Designing a minibinder against a cystatin family protein

A site made of small aliphatic side chains, a tryptophan and accessible backbone groups poses a mixed chemical problem. A binder has to cover the nonpolar surface, find partners for the polar groups it buries, and accommodate nearby charges of both signs. Here that site lay on the strands and loops of a cystatin family protein from Streptomycetaceae. All structures and binding effects below were computed rather than measured, and they may be mistaken.

Target sequence: MHTTRRFKGRAALAALCGVVLAATLSTTQAQADPAPGGWTKSDPNSPTAQEITQWAATRLNATSNSAYLNAVTQRVDLQTQVVAGTVYRTEFIWAPTNCLKNSGTPEEECSVIPGAPQELCIAKIYDRPWEHSRELTEFECNRINS

Starting binder sequence: MLSVEELQEIYQKIQTSIMYAFIKKFKKRFGDSPDARKELRRISDLILDVMVSAFQSFLKDYLQ

Co-folded model of the target and the binder:
């Protein structure tokens, strides 16, 4: 038994880069503001938001060229998308700490360096817990102007 | 009255629970050979597609 009833507007979700919702071209209905299966804002301070954002930060620290750990200073937004699994889009601010990577210092003892430049990061995570699969699929961090 | 966020959180928990239960029972009955894994993936994708489509249809009606 095969299914062809996938949500046809999924291409619009991939067009976060400003392709104006070509999904309006794939349906004859009046464009509903949220596409079915589109992104939904979630509480950025929920336990899920805390866990997924910390997971992303840990992965970003592991791939960074910095000698110091960065710590999340603010969770800005969490968006979720229901697919075959869950996609998270977390937005957070982070800054360098006084802890060297692999120093063994507990993260809770790390302090953000006063006056250090902050970055705004956006990360996408594809999660399928029943397969023990979690992937950082995209990320971007940019210096914040003050 | 539940928000869309609350409905999606509930759905996420249900989806996860169903998939854990299905995979556990499938592996117990059919094992974990390469052929069994291929079939498990195929059926899992069908189950997920149906659940997602039904939930998305529900949300569309709920918001109208």
């Amino acid at each position: 038994m095969h299914t062809t009833r996938r949500f046809k507007g999924r291409a619009a979700l991939a067009a976060l880069c400003g392709v104006v919702l070509a999904a309006t071209l794939s349906t004859t209905q009046a464009q509903a503001d949220p596409a079915p299966g589109g992104w939904t804002k979630s509480d950025p301070n929920s336990p899920t938001a805390q866990e997924i954002t910390q997971w992303a930060a840990t992965r970003l620290n592991a791939t960074s060229n910095s000698a110091y750990l960065n710590a999340v200073t603010q969770r800005v937004d969490l968006q979720t998308q229901v697919v075959a699994g869950t996609v998270y889009r977390t937005e957070f601010i982070w800054a360098p700490t006084n802890c060297l990577k692999n120093s063994g210092t507990p993260e809770e003892e790390c302090s953000v360096i006063p006056g250090a430049p902050q970055e705004l990061c956006i990360a996408k995570i594809y999660d399928r817990p029943w397969e023990h699969s979690r992937e950082l699929t995209e990320f971007e961090c940019n210096r914040i102007n003050s | 009255m539940l928000s869309v966020e609350e409905l999606q959180e509930i759905y996420q928990k249900i989806q996860t629970s169903i998939m854990y239960a299905f995979i556990k029972k499938f592996k117990k009955r059919f094992g974990d050979s390469p052929d069994a894994r291929k079939e498990l993936r195929r059926i899992s994708d069908l189950i997920l597609d149906v659940m997602v489509s039904a939930f998305q249809s529900f949300l569309k009606d709920y918001l109208q």

The 64-residue binder met the target with two helices. The first ran from target Thr40 and Ser42 past Val82 to Trp130, while the second touched target Glu131, Ala84, Val83 and Pro36. Each trial was made on the running best, initially this starting design.

Trial 1 combined Gln8→Asp, Gln12→Ala and Lys60→Arg, and predicted binding was reduced. Binder Gln8 had hydrogen-bonded to target Thr40 and Thr80 and rested against Val82, whereas the other two positions only grazed the target. The variant could not be placed reliably. A shorter, charged aspartate may have been a poor neighbour for the valine.

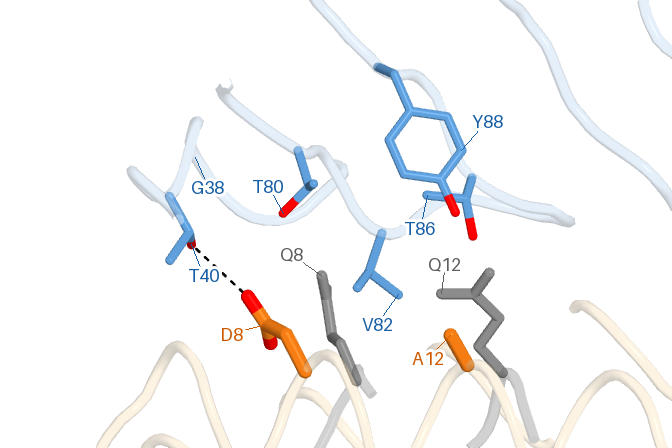
Gln8→Asp and Gln12→Ala are shown near target Thr40, Thr80, Val82 and Thr86, with old side chains gray, new ones orange and target residues blue. Here and below, any dashes link polar atoms that lie close in one sampled model; the description keeps to bonds found in a majority of the models.

In trial 2, Gln15→Phe with Leu48→Lys gave a predicted loss. Both original residues had leaned on target Trp130, and the leucine also met Ala84. No dependable pose emerged, though a bulky ring and a new charge could each have disturbed this nonpolar patch.

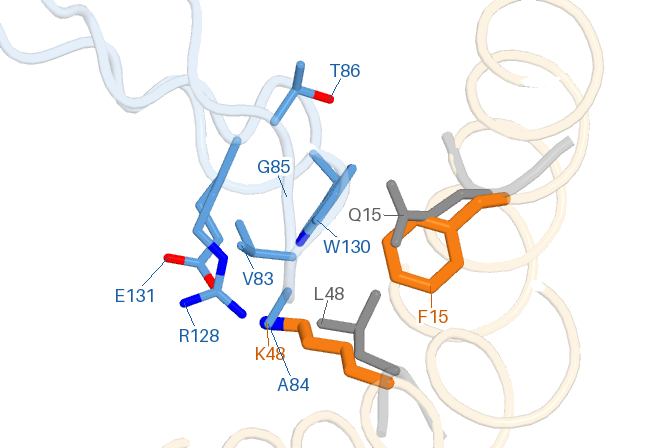
Gln15→Phe and Leu48→Lys are laid onto the earlier pose near target Ala84 and Trp130.

Trial 3, Tyr11→Phe with Gln15→Asn, was predicted to be harmful. These first-helix positions had covered target Val82 and Trp130, respectively, and the variant's placement was uncertain. Asparagine keeps glutamine's amide but is one carbon shorter, so reach may have mattered.

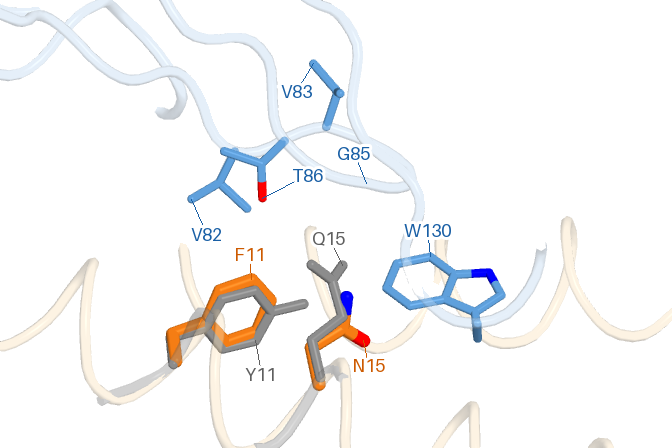
Tyr11→Phe and Gln15→Asn are laid onto the earlier pose near target Val82 and Trp130.

Trial 4 paired Glu5→Asn with Gln15→Phe and reduced predicted binding. Binder Glu5 had touched target Ser42 and hydrogen-bonded to the backbone of Asp43. The new contacts could not be established, but suspicion grew around the repeated replacement of binder Gln15.

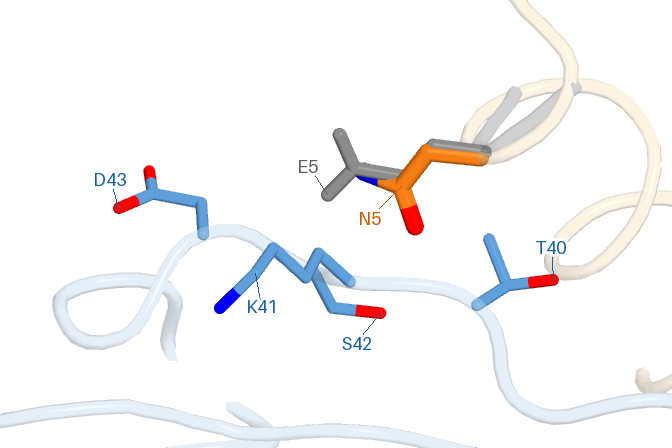
Glu5→Asn is laid onto the earlier pose near target Ser42 and Asp43.

Gln12→Ser and Leu48→Gly left predicted binding about unchanged in trial 5. Binder position 12 stayed peripheral, and glycine gave up the leucine's packing on target Trp130, only brushing Ala84. The pose shifted and binder Gln15 gained a hydrogen bond to the backbone of target Val83, perhaps in compensation. Neither edit was kept.

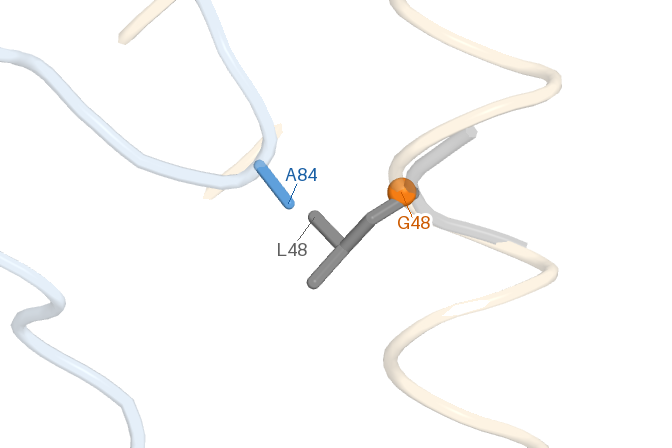
Leu48→Gly is shown in the new pose beside target Ala84.

Trial 6 introduced Gln8→Asp, Asp45→Tyr and Asp49→Glu, for a predicted loss. No pose was trustworthy. Of the three original residues, only Gln8 had made steady contact, which again suggested that aspartate was a poor substitute beside the target's threonines.

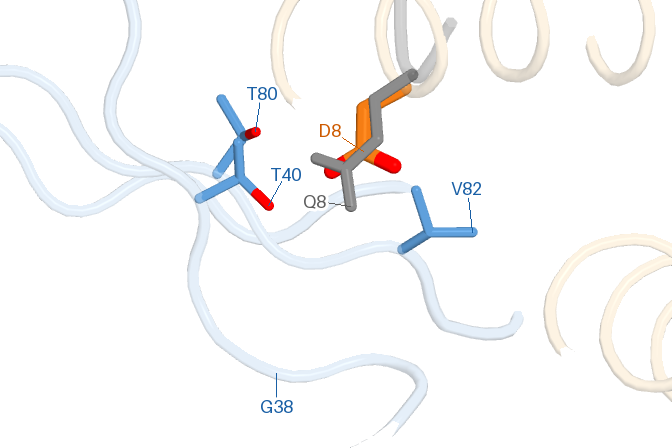
Gln8→Asp is laid onto the earlier pose near target Thr40, Thr80 and Val82.

In trial 7, Leu46→Phe and Val52→Thr were predicted to be harmless. Binder position 46 remained off the interface. Threonine, shaped like valine but bearing a hydroxyl, lost contact with target Val82 and hydrogen-bonded to the Val83 backbone, as did binder Gln15. The trade appeared roughly even, and the edits were not retained.

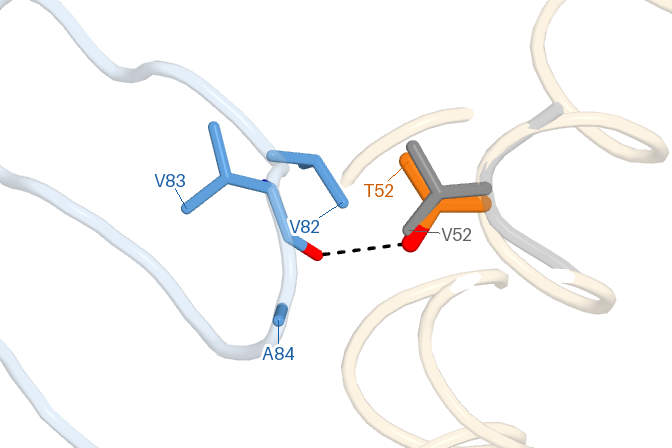
Val52→Thr is shown with target Val82, Val83 and Ala84.

Trial 8 joined Glu5→Asn, Gln15→Phe and Tyr20→Phe, and predicted binding was reduced. The third edit removed the hydroxyl from a tyrosine that had hydrogen-bonded to the backbone of target Pro129. The variant had no reliable placement, but the other two edits had already done that in trial 4, so the hydroxyl's value remained unknown.

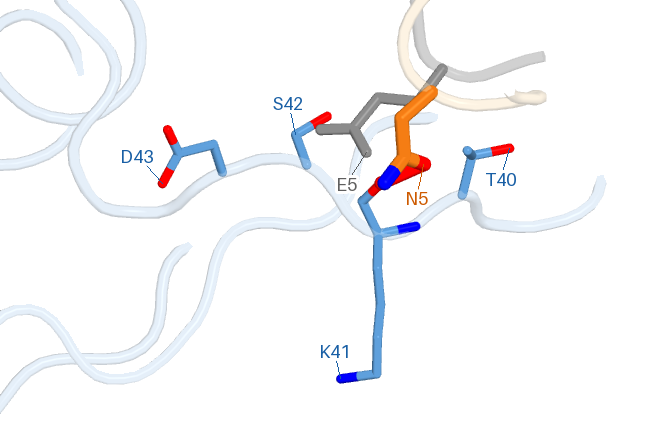
Glu5→Asn is shown near target Thr40, Ser42 and Asp43.

Trial 9, Arg41→Lys with Gln56→Tyr, brought a large predicted gain. On the second helix, Gln56 had rested on target Pro36. In the shifted pose, tyrosine lay against target Val82 and hydrogen-bonded to its backbone. Binder Lys41 preserved the salt bridge to target Glu131 and added packing there, although it remained near the positive target Arg128. Aromatic cover for the valine was a plausible benefit, but neither edit was tested alone. This variant became the running best.

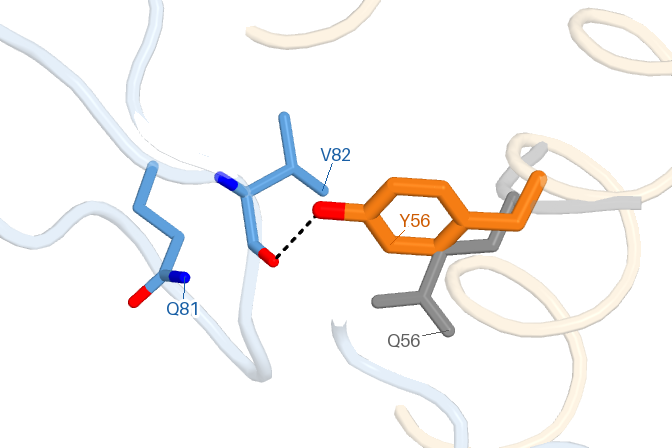
Gln56→Tyr is shown in the new pose with target Gln81 and Val82.

Gln15→Asn and Val52→Arg produced a large predicted loss in trial 10. The original residues had met target Trp130 and the Val82–Val83 pair, respectively. The binder now adopted a different pose, with its Asn15 against target Asn145 and its Arg52 near the like charge of target Arg143. A long, charged side chain probably suited the valines poorly, and the shortened amide may have contributed.

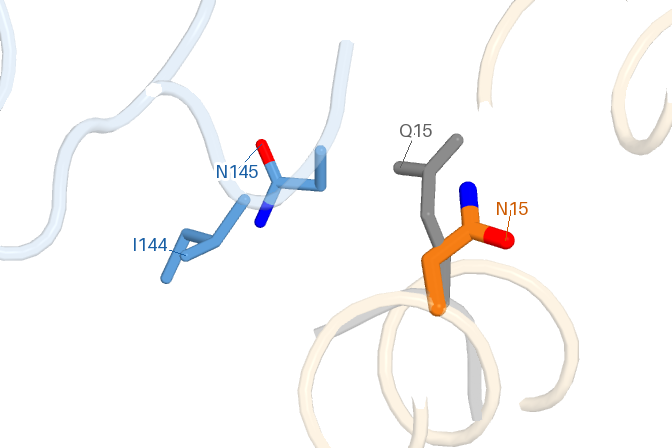
Gln15→Asn is shown in the new pose with target Ile144 and Asn145.

Trial 11 made Glu5→Met, Tyr11→Glu and Lys41→Asn, with predicted binding essentially unchanged. Methionine still touched target Ser42 and the new glutamate still touched Val82, but the hydrogen bond to target Asp43 and the salt bridge to Glu131 disappeared. As the pose moved, binder Gln15 bonded to the target Val83 backbone and binder Asp45 escaped the like charge of Glu131, possibly offsetting those losses. The running best stood.

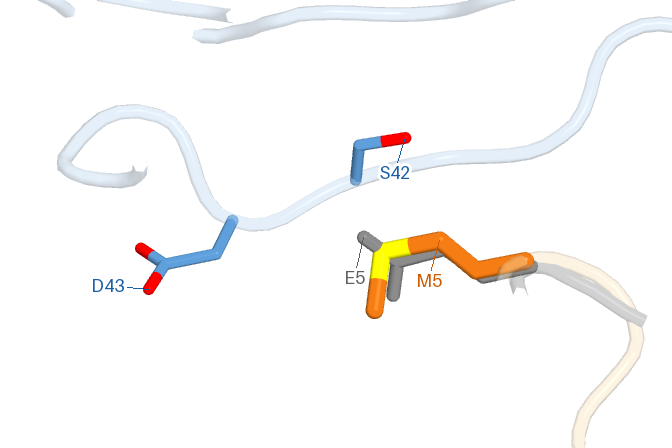
Glu5→Met is shown in the new pose with target Ser42 and Asp43.

In trial 12, Tyr11→Phe and Leu48→Ala were predicted to be helpful. Phenylalanine kept the contact with target Val82, and alanine still reached target Ala84 and Trp130. The pose adjusted, bringing binder Tyr20 against target His132 and taking binder Thr16 off Trp130. A less polar ring and a smaller side chain may have let the helices settle more comfortably. Both edits were carried forward, and the acceptance of Phe11 pointed to Asn15 as the likelier problem in trial 3.

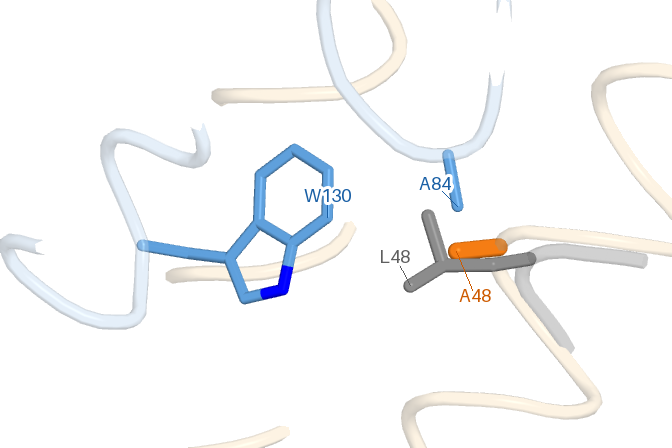
Leu48→Ala is shown in the new pose with target Ala84 and Trp130.

Trial 13 combined Lys41→Glu with Ile43→Val and reduced predicted binding. The lysine had paired with target Glu131, and the isoleucine had touched target Leu13, outside the main site. Neither replacement held a steady contact. Since neutral Asn41 had been tolerated in the binder, repulsion from Glu131 seemed a better explanation than the missing salt bridge alone.

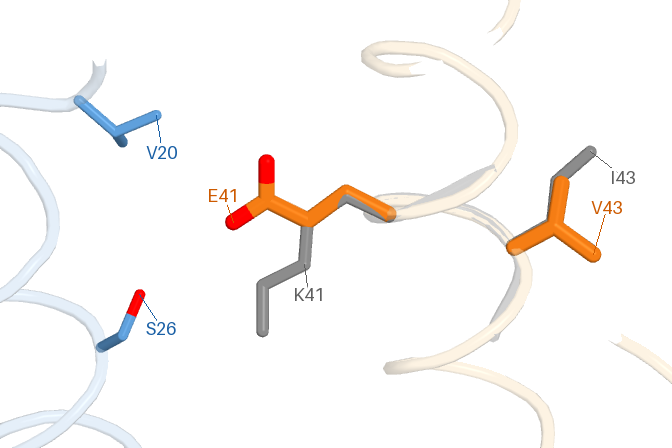
Lys41→Glu and Ile43→Val are shown in the new pose with target Val20 and Ser26.

Phe30→Tyr and Ile43→Thr were predicted to be harmless in trial 14. Both of these more polar replacements lost contact with target Leu13 as the pose shifted, suggesting that this outlying packing mattered little. The edits were not kept.

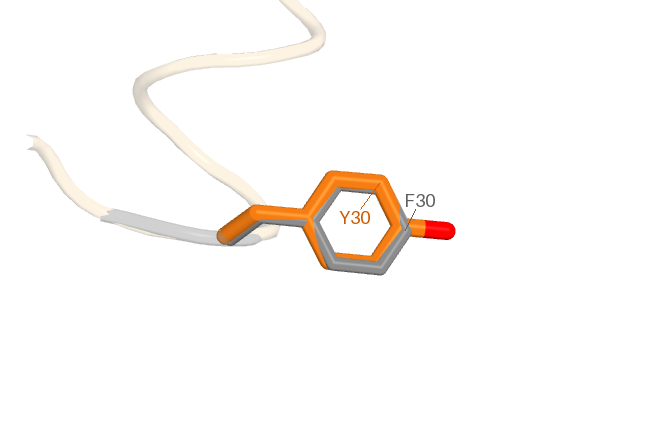
Phe30→Tyr is shown in the new pose, with no target residue close enough to draw.

Trial 15, Lys41→Glu with Lys60→Pro, gave a predicted loss. The salt bridge to target Glu131 vanished again, and binder Tyr20 left target His132. Proline replaced a lysine with no steady contact and merely skimmed target Pro34. It could have distorted the second helix, but the charge reversal was the feature shared with trial 13.

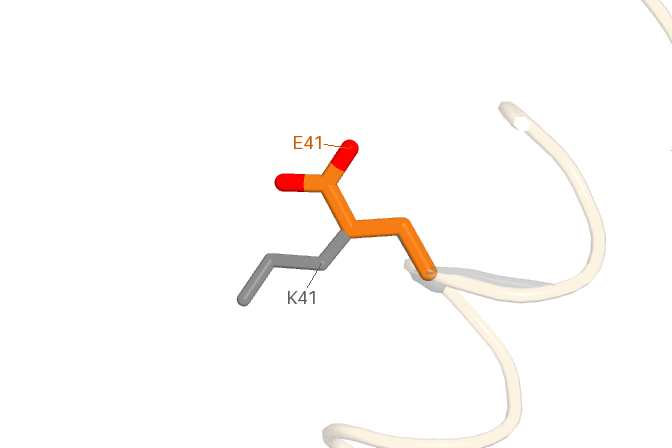
Lys41→Glu is shown in the new pose, with no target residue near enough to appear.

In trial 16, Met19→Trp, Tyr20→His and Val50→Ile greatly reduced predicted binding. Binder Met19 and Tyr20 had both lain against target Trp130, while binder Val50 had no regular partner. Crowding by a rigid indole in place of flexible methionine was one possibility, although no credible pose was available to confirm it.

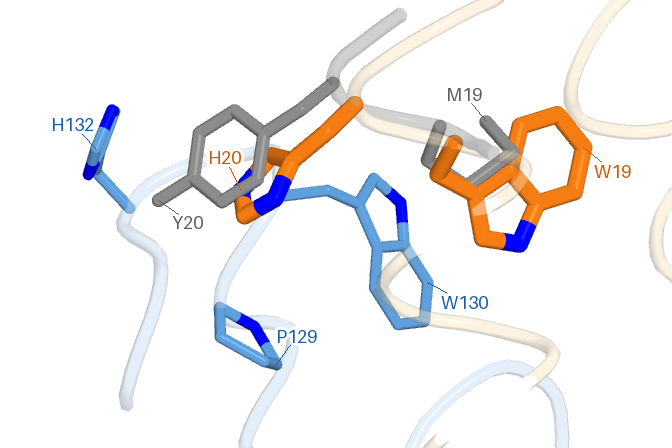
Met19→Trp and Tyr20→His are shown with target Pro129, Trp130 and His132.

Trial 17 made Gln8→Asn, Tyr20→Thr and Tyr56→Phe, and predicted binding was improved. In a shifted pose, binder Phe56 lacked the tyrosine's hydrogen bond but covered target Pro36 as well as Gly37 and Val82. Binder Asn8 kept the bond to target Thr40 and lost the one to Thr80, while binder Glu5 gained packing on Thr40. Binder Thr20 gave up the contacts with target Pro129 and His132 and hardly reached Trp130. Broader packing by the phenylalanine may have helped, but with so much lost, the contacts did not fully explain the gain. All three edits entered the running best.

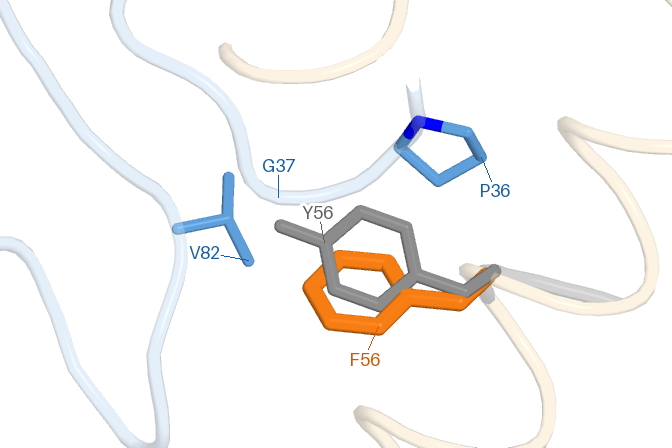
Tyr56→Phe is shown in the new pose with target Pro36, Gly37 and Val82.

Trial 18 combined Gln15→Arg, Ile23→Phe and Leu63→Val, for a large predicted loss. Binder Gln15 had hydrogen-bonded to the backbone of target Gly85 and, like binder Ile23, pressed against Trp130. Binder Leu63 had made no lasting contact. The variant's position was unresolved, but two larger side chains, one charged, may have crowded the tryptophan.

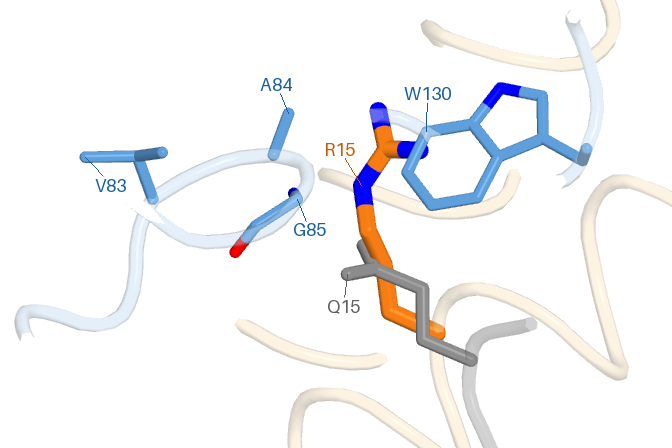
Gln15→Arg is laid onto the earlier pose near target Gly85 and Trp130.

The overall best design came from trial 17, with a confidently modelled interface and predicted binding greatly improved over the start. It carried Gln8→Asn, Tyr11→Phe, Tyr20→Thr, Arg41→Lys, Leu48→Ala and Gln56→Phe.

Final binder sequence: MLSVEELNEIFQKIQTSIMTAFIKKFKKRFGDSPDARKELKRISDLIADVMVSAFFSFLKDYLQ

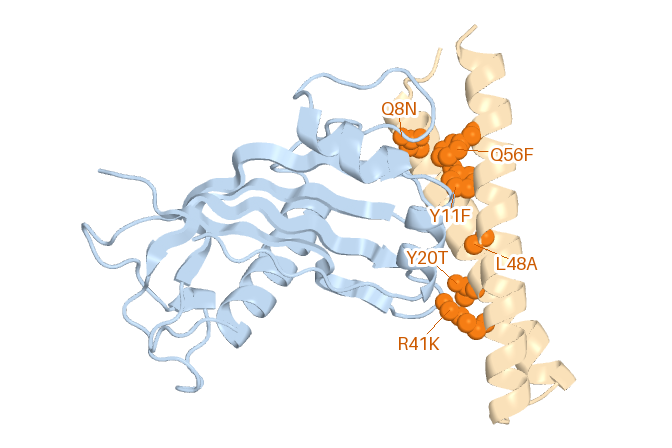
The final complex is shown with the target pale blue, the binder pale orange and side chains that differ from the start as orange spheres.

The predictions favored nonpolar cover for two patches on the target. Binder Phe11, Phe55 and Phe56 gathered around target Val82, with binder Val52 on neighbouring Val83, while binder Met19, Ile23 and Ala48 surrounded target Trp130. An aromatic ring at binder position 56 and a small side chain at 48 accompanied predicted gains, although neither was isolated, and position 20 did not need a ring.

Among the binder's polar residues, the predictions favored a neutral amide at 8 for target Thr40, lysine at 41 for target Glu131, and glutamine at 15 between the tryptophan and the target's loop backbone. Binder Gln12 ended up hydrogen-bonded to target Thr86 and Tyr88. Every variant that replaced Gln15 was a predicted loss, always in company with other edits. With the same caution, the predictions argued against acids at binder positions 8 and 41, positive charges at 48 and 52, and bulky rings at 19 and 23.